Scientist: The target is an IS110 family transposase from Actinomycetes, possibly just one domain of it.

Target sequence: MELLAAQLKRIDKQVVATAKACEYTPVVDALMCLRGIEVTTGFGLAVEIVDWTRFTGPSFASYAGLVPSEQSSGQSRHQGPITKAGSKYAGKLLIEAAWQHKRPYSRPGLRLLWQLNLVAPTTRIRALEGNHRLHHKWEVFDARKKRSVTANTAVARELAGWCWSLAAPLQQNEHGQRGHMNAA

Starting binder: MKTREEKIKEVIQANKNFPNLVGIVLLDLKISGDDSDKAIQDAVDSIKELYRLYIEQLKEALA

Backbone model:
């Protein structure tokens, strides 16, 4: 049975075309404003998660397997046996994207400027904040000579929170909860 | 075969958001919180590069 391999191959071939004209396009466009998230990664996250409003920033990071389990569990102890409560795929994508925040960053490059122009002002501000904070986090770890793999996991955890903060508000507005005119 | 006028219209349309891109460079400088001479010069250099690219597109359309 090769269903998964075939689906991944189709996604790879159609990512650009589909990302421009599907229900996930607003989320993909928003996620691509974060360094390390190009169309393939943005689309992969969007289709893996579908509904971002079911999370908070921390709970999404935990869902992606990026939070140490003892802290993410709190008091409740672990859920039932043999439960697959997360997405290793989302975690892998975020871990890979997090490495890109290590590269020097002082200003958005041309590709990022065009991408930022595609999104709403509130999304734009959040993405610019995220890119600066994620790179600063790498600078702090490098100055403290933290092991790169450990540092990257910590950056990926924060990146997950930024992804959530870009995606979830778009889906709340699409459901009409706060996208309607606010009461004066 | 496109006329010169059609090529120019296409370049203008493709760059109709140019003021927005300049605004994003300035917004990024504000969000960074970095008011050093280097940060300001980097923003100016970004804006100059945006102008250069737009001018090059117009030159190609006029050729």
């Amino acid at each position: 049975m090769e269903l998964l391999a075939a689906q991944l191959k189709r996604i790879d071939k159609q990512v650009v075309a589909t990302a421009k004209a599907c229900e996930y396009t607003p989320v993909v466009d928003a996620l691509m404003c974060l360094r390390g998230i190009e169309v393939t990664t943005g689309f992969g996250l969007a289709v893996e998660i579908v509904d971002w409003t079911r999370f908070t920033g921390p709970s999404f990071a935990s869902y992606a397997g990026l939070v140490p389990s003892e802290q993410s569990s709190g008091q409740s102890r672990h859920q039932g046996p043999i439960t697959k409560a997360g997405s290793k795929y989302a975690g892998k994508l975020l871990i890979e994207a997090a490495w890109q925040h290590k590269r020097p960053y002082s200003r958005p490059g041309l590709r990022l400027l065009w991408q930022l122009n595609l999104v709403a002002p509130t999304t734009r501000i959040r993405a610019l904040e995220g890119n600066h904070r994620l790179h600063h986090k790498w600078e702090v770890f490098d100055a403290r000579k933290k092991r790169s793999v450990t540092a990257n996991t910590a950056v990926a955890r924060e990146l997950a929170g930024w992804c959530w903060s870009l995606a979830a508000p778009l889906q709340q507005n699409e459901h009409g909860q706060r996208g309607h005119m606010n009461a004066a | 075969m496109k006329t010169r006028e059609e090529k120019i219209k296409e370049v203008i349309q493709a760059n109709k958001n140019f003021p927005n891109l300049v605004g994003i460079v300035l917004l990024d400088l504000k969000i960074s919180g970095d008011d050093s001479d280097k940060a300001i010069q980097d923003a100016v250099d970004s804006i100059k590069e945006l102008y250069r690219l737009y001018i090059e597109q117009l030159k190609e359309a006029l050729a």

All structures and outcomes here are computed predictions, untested by experiment.

Would you expect I24V+V25L+L27A+D45E to help the binder engage? Its Ile24 touches the target's Leu113, Leu116, Asn117 and Arg124, Val25 touches Leu113, and Leu27 meets Arg124, Ile125 and Leu128. Asp45 has no steady partner.

Colleague: No, it should hinder engagement severely, so we keep the starting binder. No reliable bound arrangement emerges. Shortening Ile24 and Leu27 may hollow out the hydrophobic contact, but the swaps cannot be judged separately.

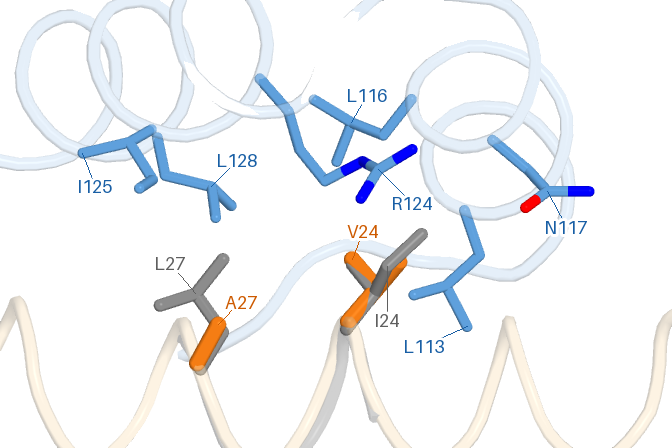
I24V and L27A near target Leu113, Leu116, Asn117, Arg124, Ile125 and Leu128, with old side chains gray, new ones orange and target residues blue. Throughout, dashed lines are the polar contacts of just the one model drawn; the discussion ignores those that don't recur across predictions.

Scientist: Does L21F tend to improve or spoil binding? Leu21, in the binder's first helix, rests against target Leu113, Trp114 and Asn117.

Colleague: It is predicted to improve it, and this candidate becomes the working design. Phe21 keeps those partners and reaches target Leu110, probably because its ring covers more hydrophobic surface. The binder's Asn17 also gains contact with Trp114, and its Asn17 and Asn20 hydrogen-bond to Asn117.

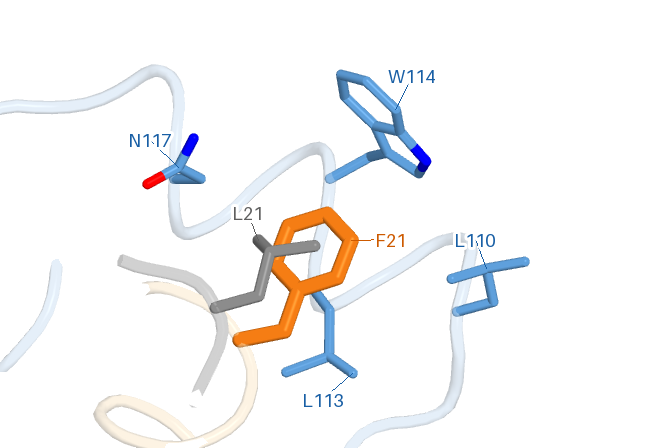
L21F beside target Leu110, Leu113, Trp114 and Asn117.

Scientist: What is the net effect of S46D? Ser46, in the binder's second helix, touches Arg107 on a target loop.

Colleague: A predicted loss, so Ser46 stays. Asp46 forms a salt bridge with Arg107, and binder Asp42 gains contact there, but binder Asp28 loses its own bridge and Leu29 loses touch with that arginine. The new charge pair may merely displace an existing one.

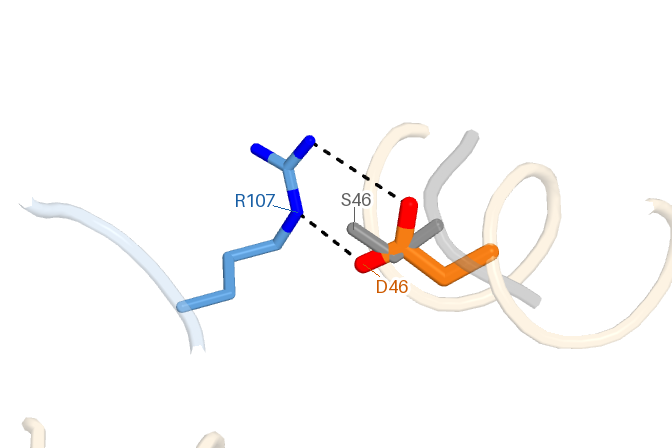
S46D beside target Arg107.

Scientist: Should L53V help? The binder's Leu53 touched target Leu110 at the start, but has no steady partner in the working design.

Colleague: Predicted engagement seems unaffected, and we keep leucine. Val53 makes no lasting contact either, which probably explains why a smaller hydrophobic residue is tolerated.

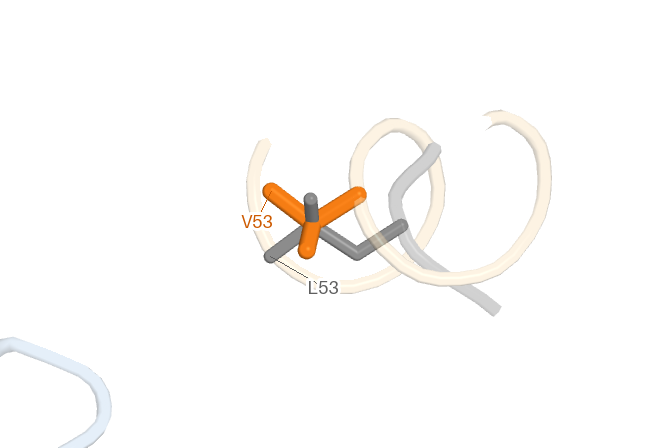
L53V, with no target residue near enough to draw.

Scientist: Is I24N likely to improve or spoil binding? Binder Ile24 still sits against target Leu113, Leu116, Asn117 and Arg124.

Colleague: It is expected to spoil it badly, so Ile24 stays. Asn24 retains Leu116 and hydrogen-bonds to Asn117, but lets go of Leu113 and Arg124. Binder Asn17 and Asn20 lose their bonds to Asn117, and Asn17 leaves Trp114. A polar amide seems a poor substitute for a branched hydrocarbon among these leucines.

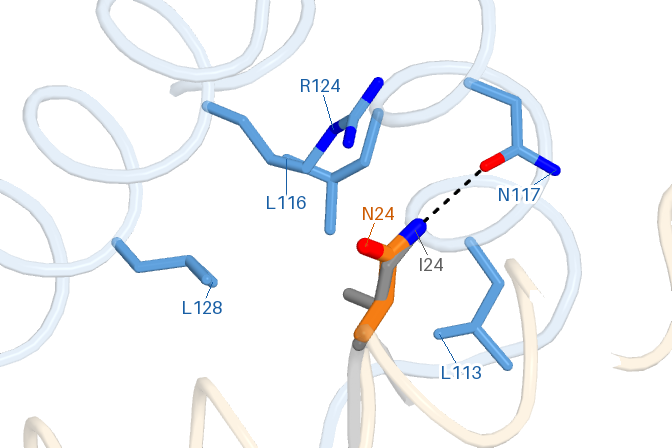
I24N among target Leu113, Leu116, Asn117, Arg124 and Leu128.

Scientist: What is the net effect of N17D+F21L+S46D+L53V? Binder Asn17 touches target Trp114 and hydrogen-bonds to Asn117. Phe21 covers both, along with Leu110 and Leu113. Ser46 touches Arg107, and Leu53 has no steady partner.

Colleague: A predicted gain, and all these swaps enter the working design. Asp17 keeps the asparagine's contacts, Leu21 gives up Leu110, Asp46 forms a salt bridge with Arg107, and Val53 stays clear of the target. Binder Phe18 now touches Trp114, while Asp28 and Asp42 lie against Arg107. Asp28 loses its bridge to Arg107 and a hydrogen bond to target Tyr105, and Asn20 loses its bond to Asn117.

No swap can claim the credit. S46D hurt alone and F21L undoes an earlier gain, so their effects seem to depend on the surrounding sequence.

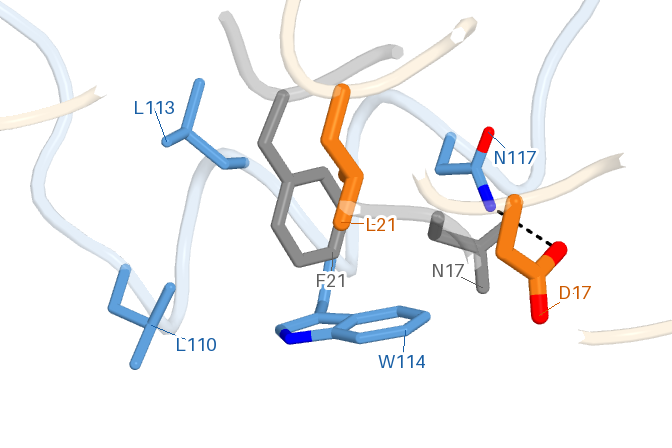
F21L and N17D near target Leu110, Leu113, Trp114 and Asn117.

Scientist: Would you expect E6Q to help? The binder's Glu6, in its first helix, makes no steady contact with the target.

Colleague: No, it should hinder engagement, so Glu6 stays. Gln6 makes none either, and the contacts leave this result unexplained.

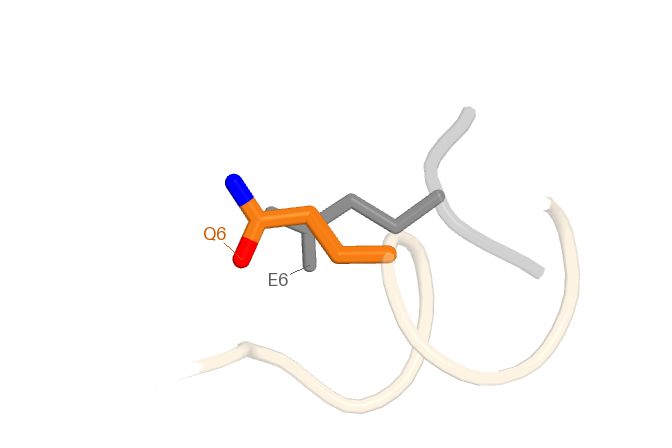
E6Q, with no target residue close enough to show.

Scientist: Does D46S tend to improve or spoil binding? Binder Asp46 currently forms a salt bridge with target Arg107.

Colleague: It tends to spoil it in the predictions, and we keep Asp46. Serine still touches Arg107 but cannot pair with its charge. Binder Asp28 loses contact with Arg107, and Asp17 and Phe18 with Trp114. New hydrogen bonds from binder Asn20 to Asn117 and Asp42 to Arg107, the latter involving backbone, apparently fail to compensate, as does Leu50 meeting target Leu113. Aspartate may pay off here because Asp28 no longer has a salt bridge to lose.

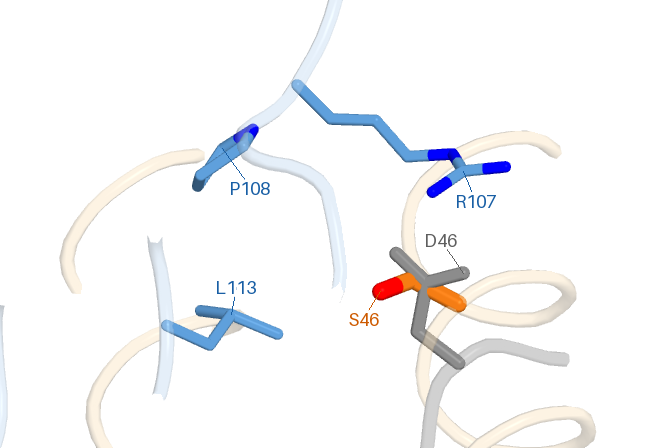
D46S near target Arg107, Pro108 and Leu113.

Scientist: What is the net effect of F18M+L27M+D28R+D46E? Binder Phe18 touches target Trp114, and Leu27 touches Ile125 and Leu128. Asp28 lies against Arg107, Pro108 and Leu128 and hydrogen-bonds to His132, while Asp46 pairs with Arg107.

Colleague: A large predicted loss, leaving the working design unchanged. The candidate has no dependable placement on the target. Putting a positive charge at position 28 beside Arg107 could cause repulsion, though the other swaps may contribute.

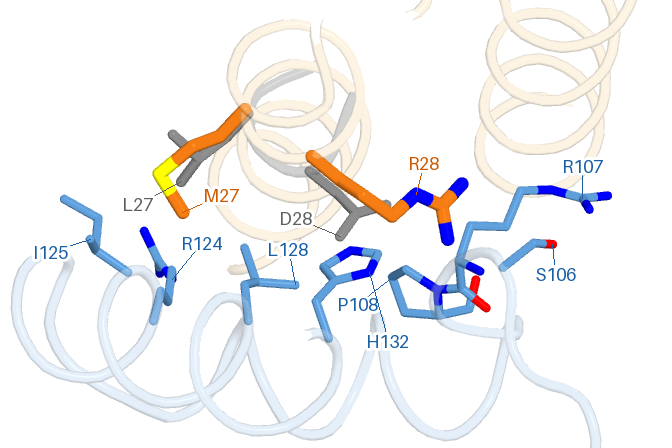
D28R and L27M, overlaid on the earlier design's pose, near target Arg107, Pro108, Ile125, Leu128 and His132.

Scientist: Should D17E+F18W+I24M+S32V help engagement? Binder Asp17 and Phe18 touch target Trp114, and Asp17 hydrogen-bonds to Asn117. Ile24 meets Leu113, Leu116, Asn117 and Arg124, and Ser32 touches His132.

Colleague: No, it should weaken engagement greatly, and none of it is kept. The binder's position becomes uncertain. Each replacement is longer or bulkier, so crowding is plausible, but no single swap can be blamed.

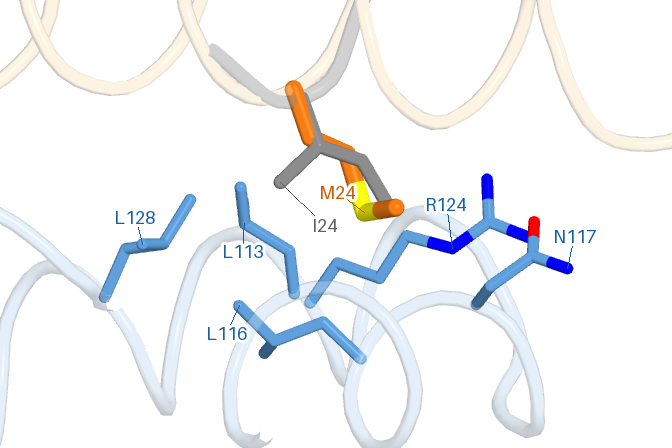
I24M among target Leu113, Leu116, Asn117, Arg124 and Leu128.

Scientist: Is L21E likely to improve or spoil binding? Binder Leu21 is back against target Leu113, Trp114 and Asn117.

Colleague: It is predicted to spoil it severely, so leucine stays. This swap alone leaves no convincing complex. Glutamate would probably have to shed water against Leu113 and Trp114 without an opposite charge to compensate.

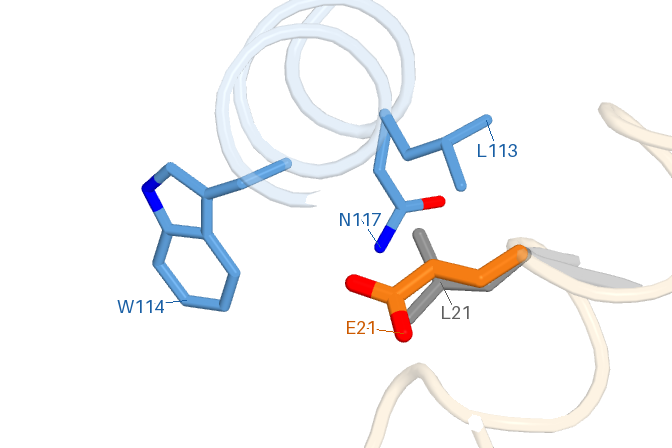
L21E beside target Leu113, Trp114 and Asn117.

Scientist: What is the net effect of D28Y+I31Y+S32N+D46W? Binder Asp28 touches target Arg107, Pro108 and Leu128 and hydrogen-bonds to His132. Ile31 meets Ile125, Leu128 and Glu129, Ser32 touches His132, and Asp46 pairs with Arg107.

Colleague: A large computed loss, so the working design stands. No trustworthy binding geometry appears. The candidate removes acidic groups near Arg107 and adds bulky rings, and either change could be responsible.

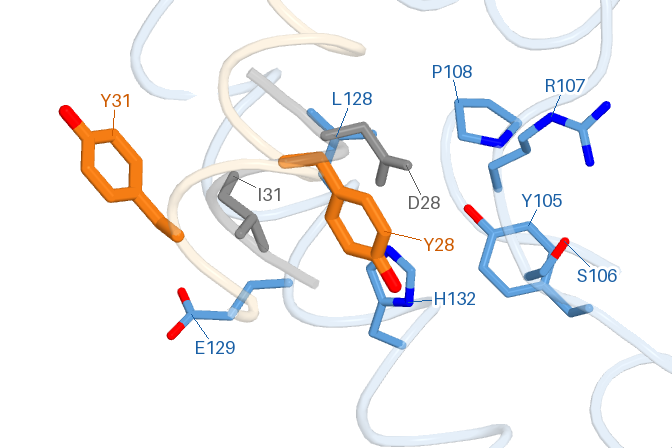
D28Y and I31Y, overlaid on the earlier design's pose, near target Arg107, Pro108, Leu128, Glu129 and His132.

Scientist: Would you expect D17T to help? Binder Asp17 leans on target Trp114 and hydrogen-bonds to Asn117.

Colleague: No, it should hinder engagement, and we keep Asp17. Threonine still touches Trp114 but loses the hydrogen bond. Asparagine and aspartate can both make that bond, so threonine's hydroxyl may lack the reach or orientation.

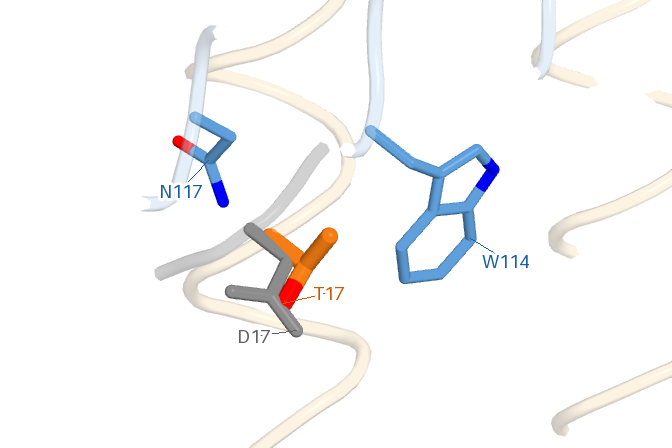
D17T beside target Trp114 and Asn117.

Scientist: Does L21N tend to improve or spoil binding? It replaces the binder leucine that touches target Leu113, Trp114 and Asn117.

Colleague: It is expected to spoil it badly, so Leu21 stays. Asn21 hydrogen-bonds to Asn117 but loses the leucine's packing. Binder Asp17 and Phe18 leave Trp114, and Asp17 loses its bond to Asn117, although Asn20 gains one and Leu50 reaches Leu113. With leucine and phenylalanine accepted, and both glutamate and asparagine costly, this site appears to need a hydrophobic side chain.

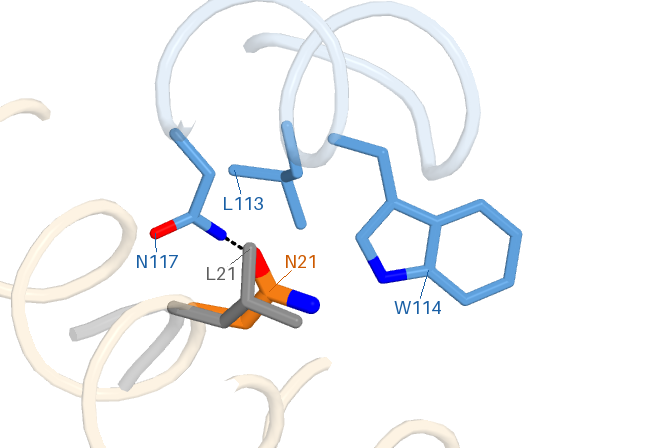
L21N beside target Leu113, Trp114 and Asn117.

Scientist: What is the net effect of L27F? Binder Leu27 sits against Ile125 and Leu128 on a target helix.

Colleague: A large predicted loss, and we retain leucine. Phe27 keeps both partners, but binder Ile31 leaves Ile125 and meets His132, Ser32 loses His132, and Phe18 loses Trp114. Asp17 also settles against Asn117. The ring may be too bulky here, nudging the binder's helix out of its fit.

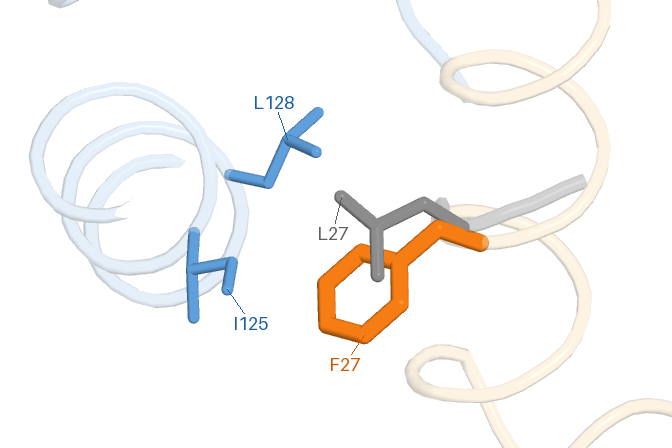
L27F beside target Ile125 and Leu128.

Scientist: Should N15T help engagement? Asn15, in the binder's first helix, has no steady target partner.

Colleague: Yes, it should help, and it joins the working design. Thr15 has no steady partner either. Binder Leu50 and Gln57 gain contact with target Leu113 and Trp114 respectively, while Phe18 leaves Trp114 and Ser32 leaves His132. A shift in how the helices sit could bring the second one closer, but the contacts do not establish the cause.

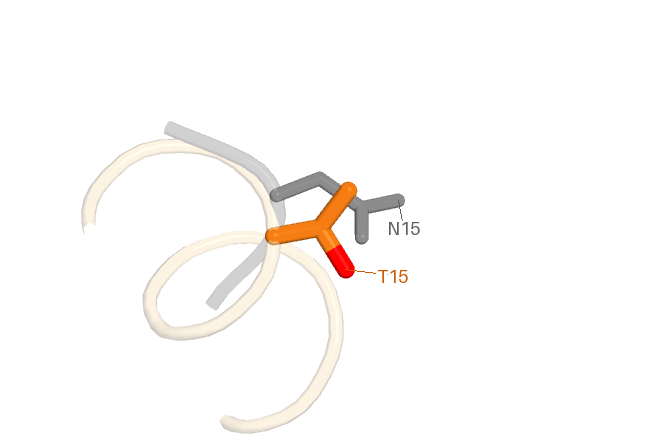
N15T, with no target residue near enough to draw.

Scientist: Which design is best overall, and what does this target want?

Colleague: The best carries N15T+N17D+S46D+L53V. It is predicted to bind far better than the starting binder, with a confidently modelled interface.

Final binder: MKTREEKIKEVIQATKDFPNLVGIVLLDLKISGDDSDKAIQDAVDDIKELYRVYIEQLKEALA

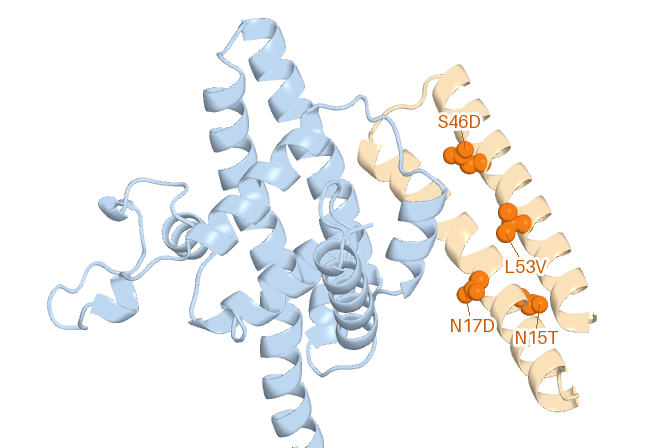
The final complex, with the target pale blue, the binder pale orange and side chains that differ from the start as orange spheres.

The predictions favor a hydrophobic stripe along the binder's first helix. Position 21 takes leucine or phenylalanine against target Leu113 and Trp114, and isoleucine suits position 24 beside Leu113 and Leu116. Leu27 and Ile31 cover Ile125 and Leu128. Binder Val25 and Leu50 add packing on Leu113, and Gln57 on Trp114.

Around that stripe, they favor well-placed polar groups: aspartate or asparagine at binder position 17 to bond with target Asn117, Asp28 to bond with His132, and Asp42 and Asp46 to pair with Arg107. The benefit of Asp46 depends on the rest of the sequence.

They argue against polar residues at binder positions 21 and 24, even when a hydrogen bond results, and against phenylalanine at 27, threonine at 17 and changing several contact residues to bulkier ones at once. Positions outside the interface count too, with glutamate favored over glutamine at 6 and threonine over asparagine at 15.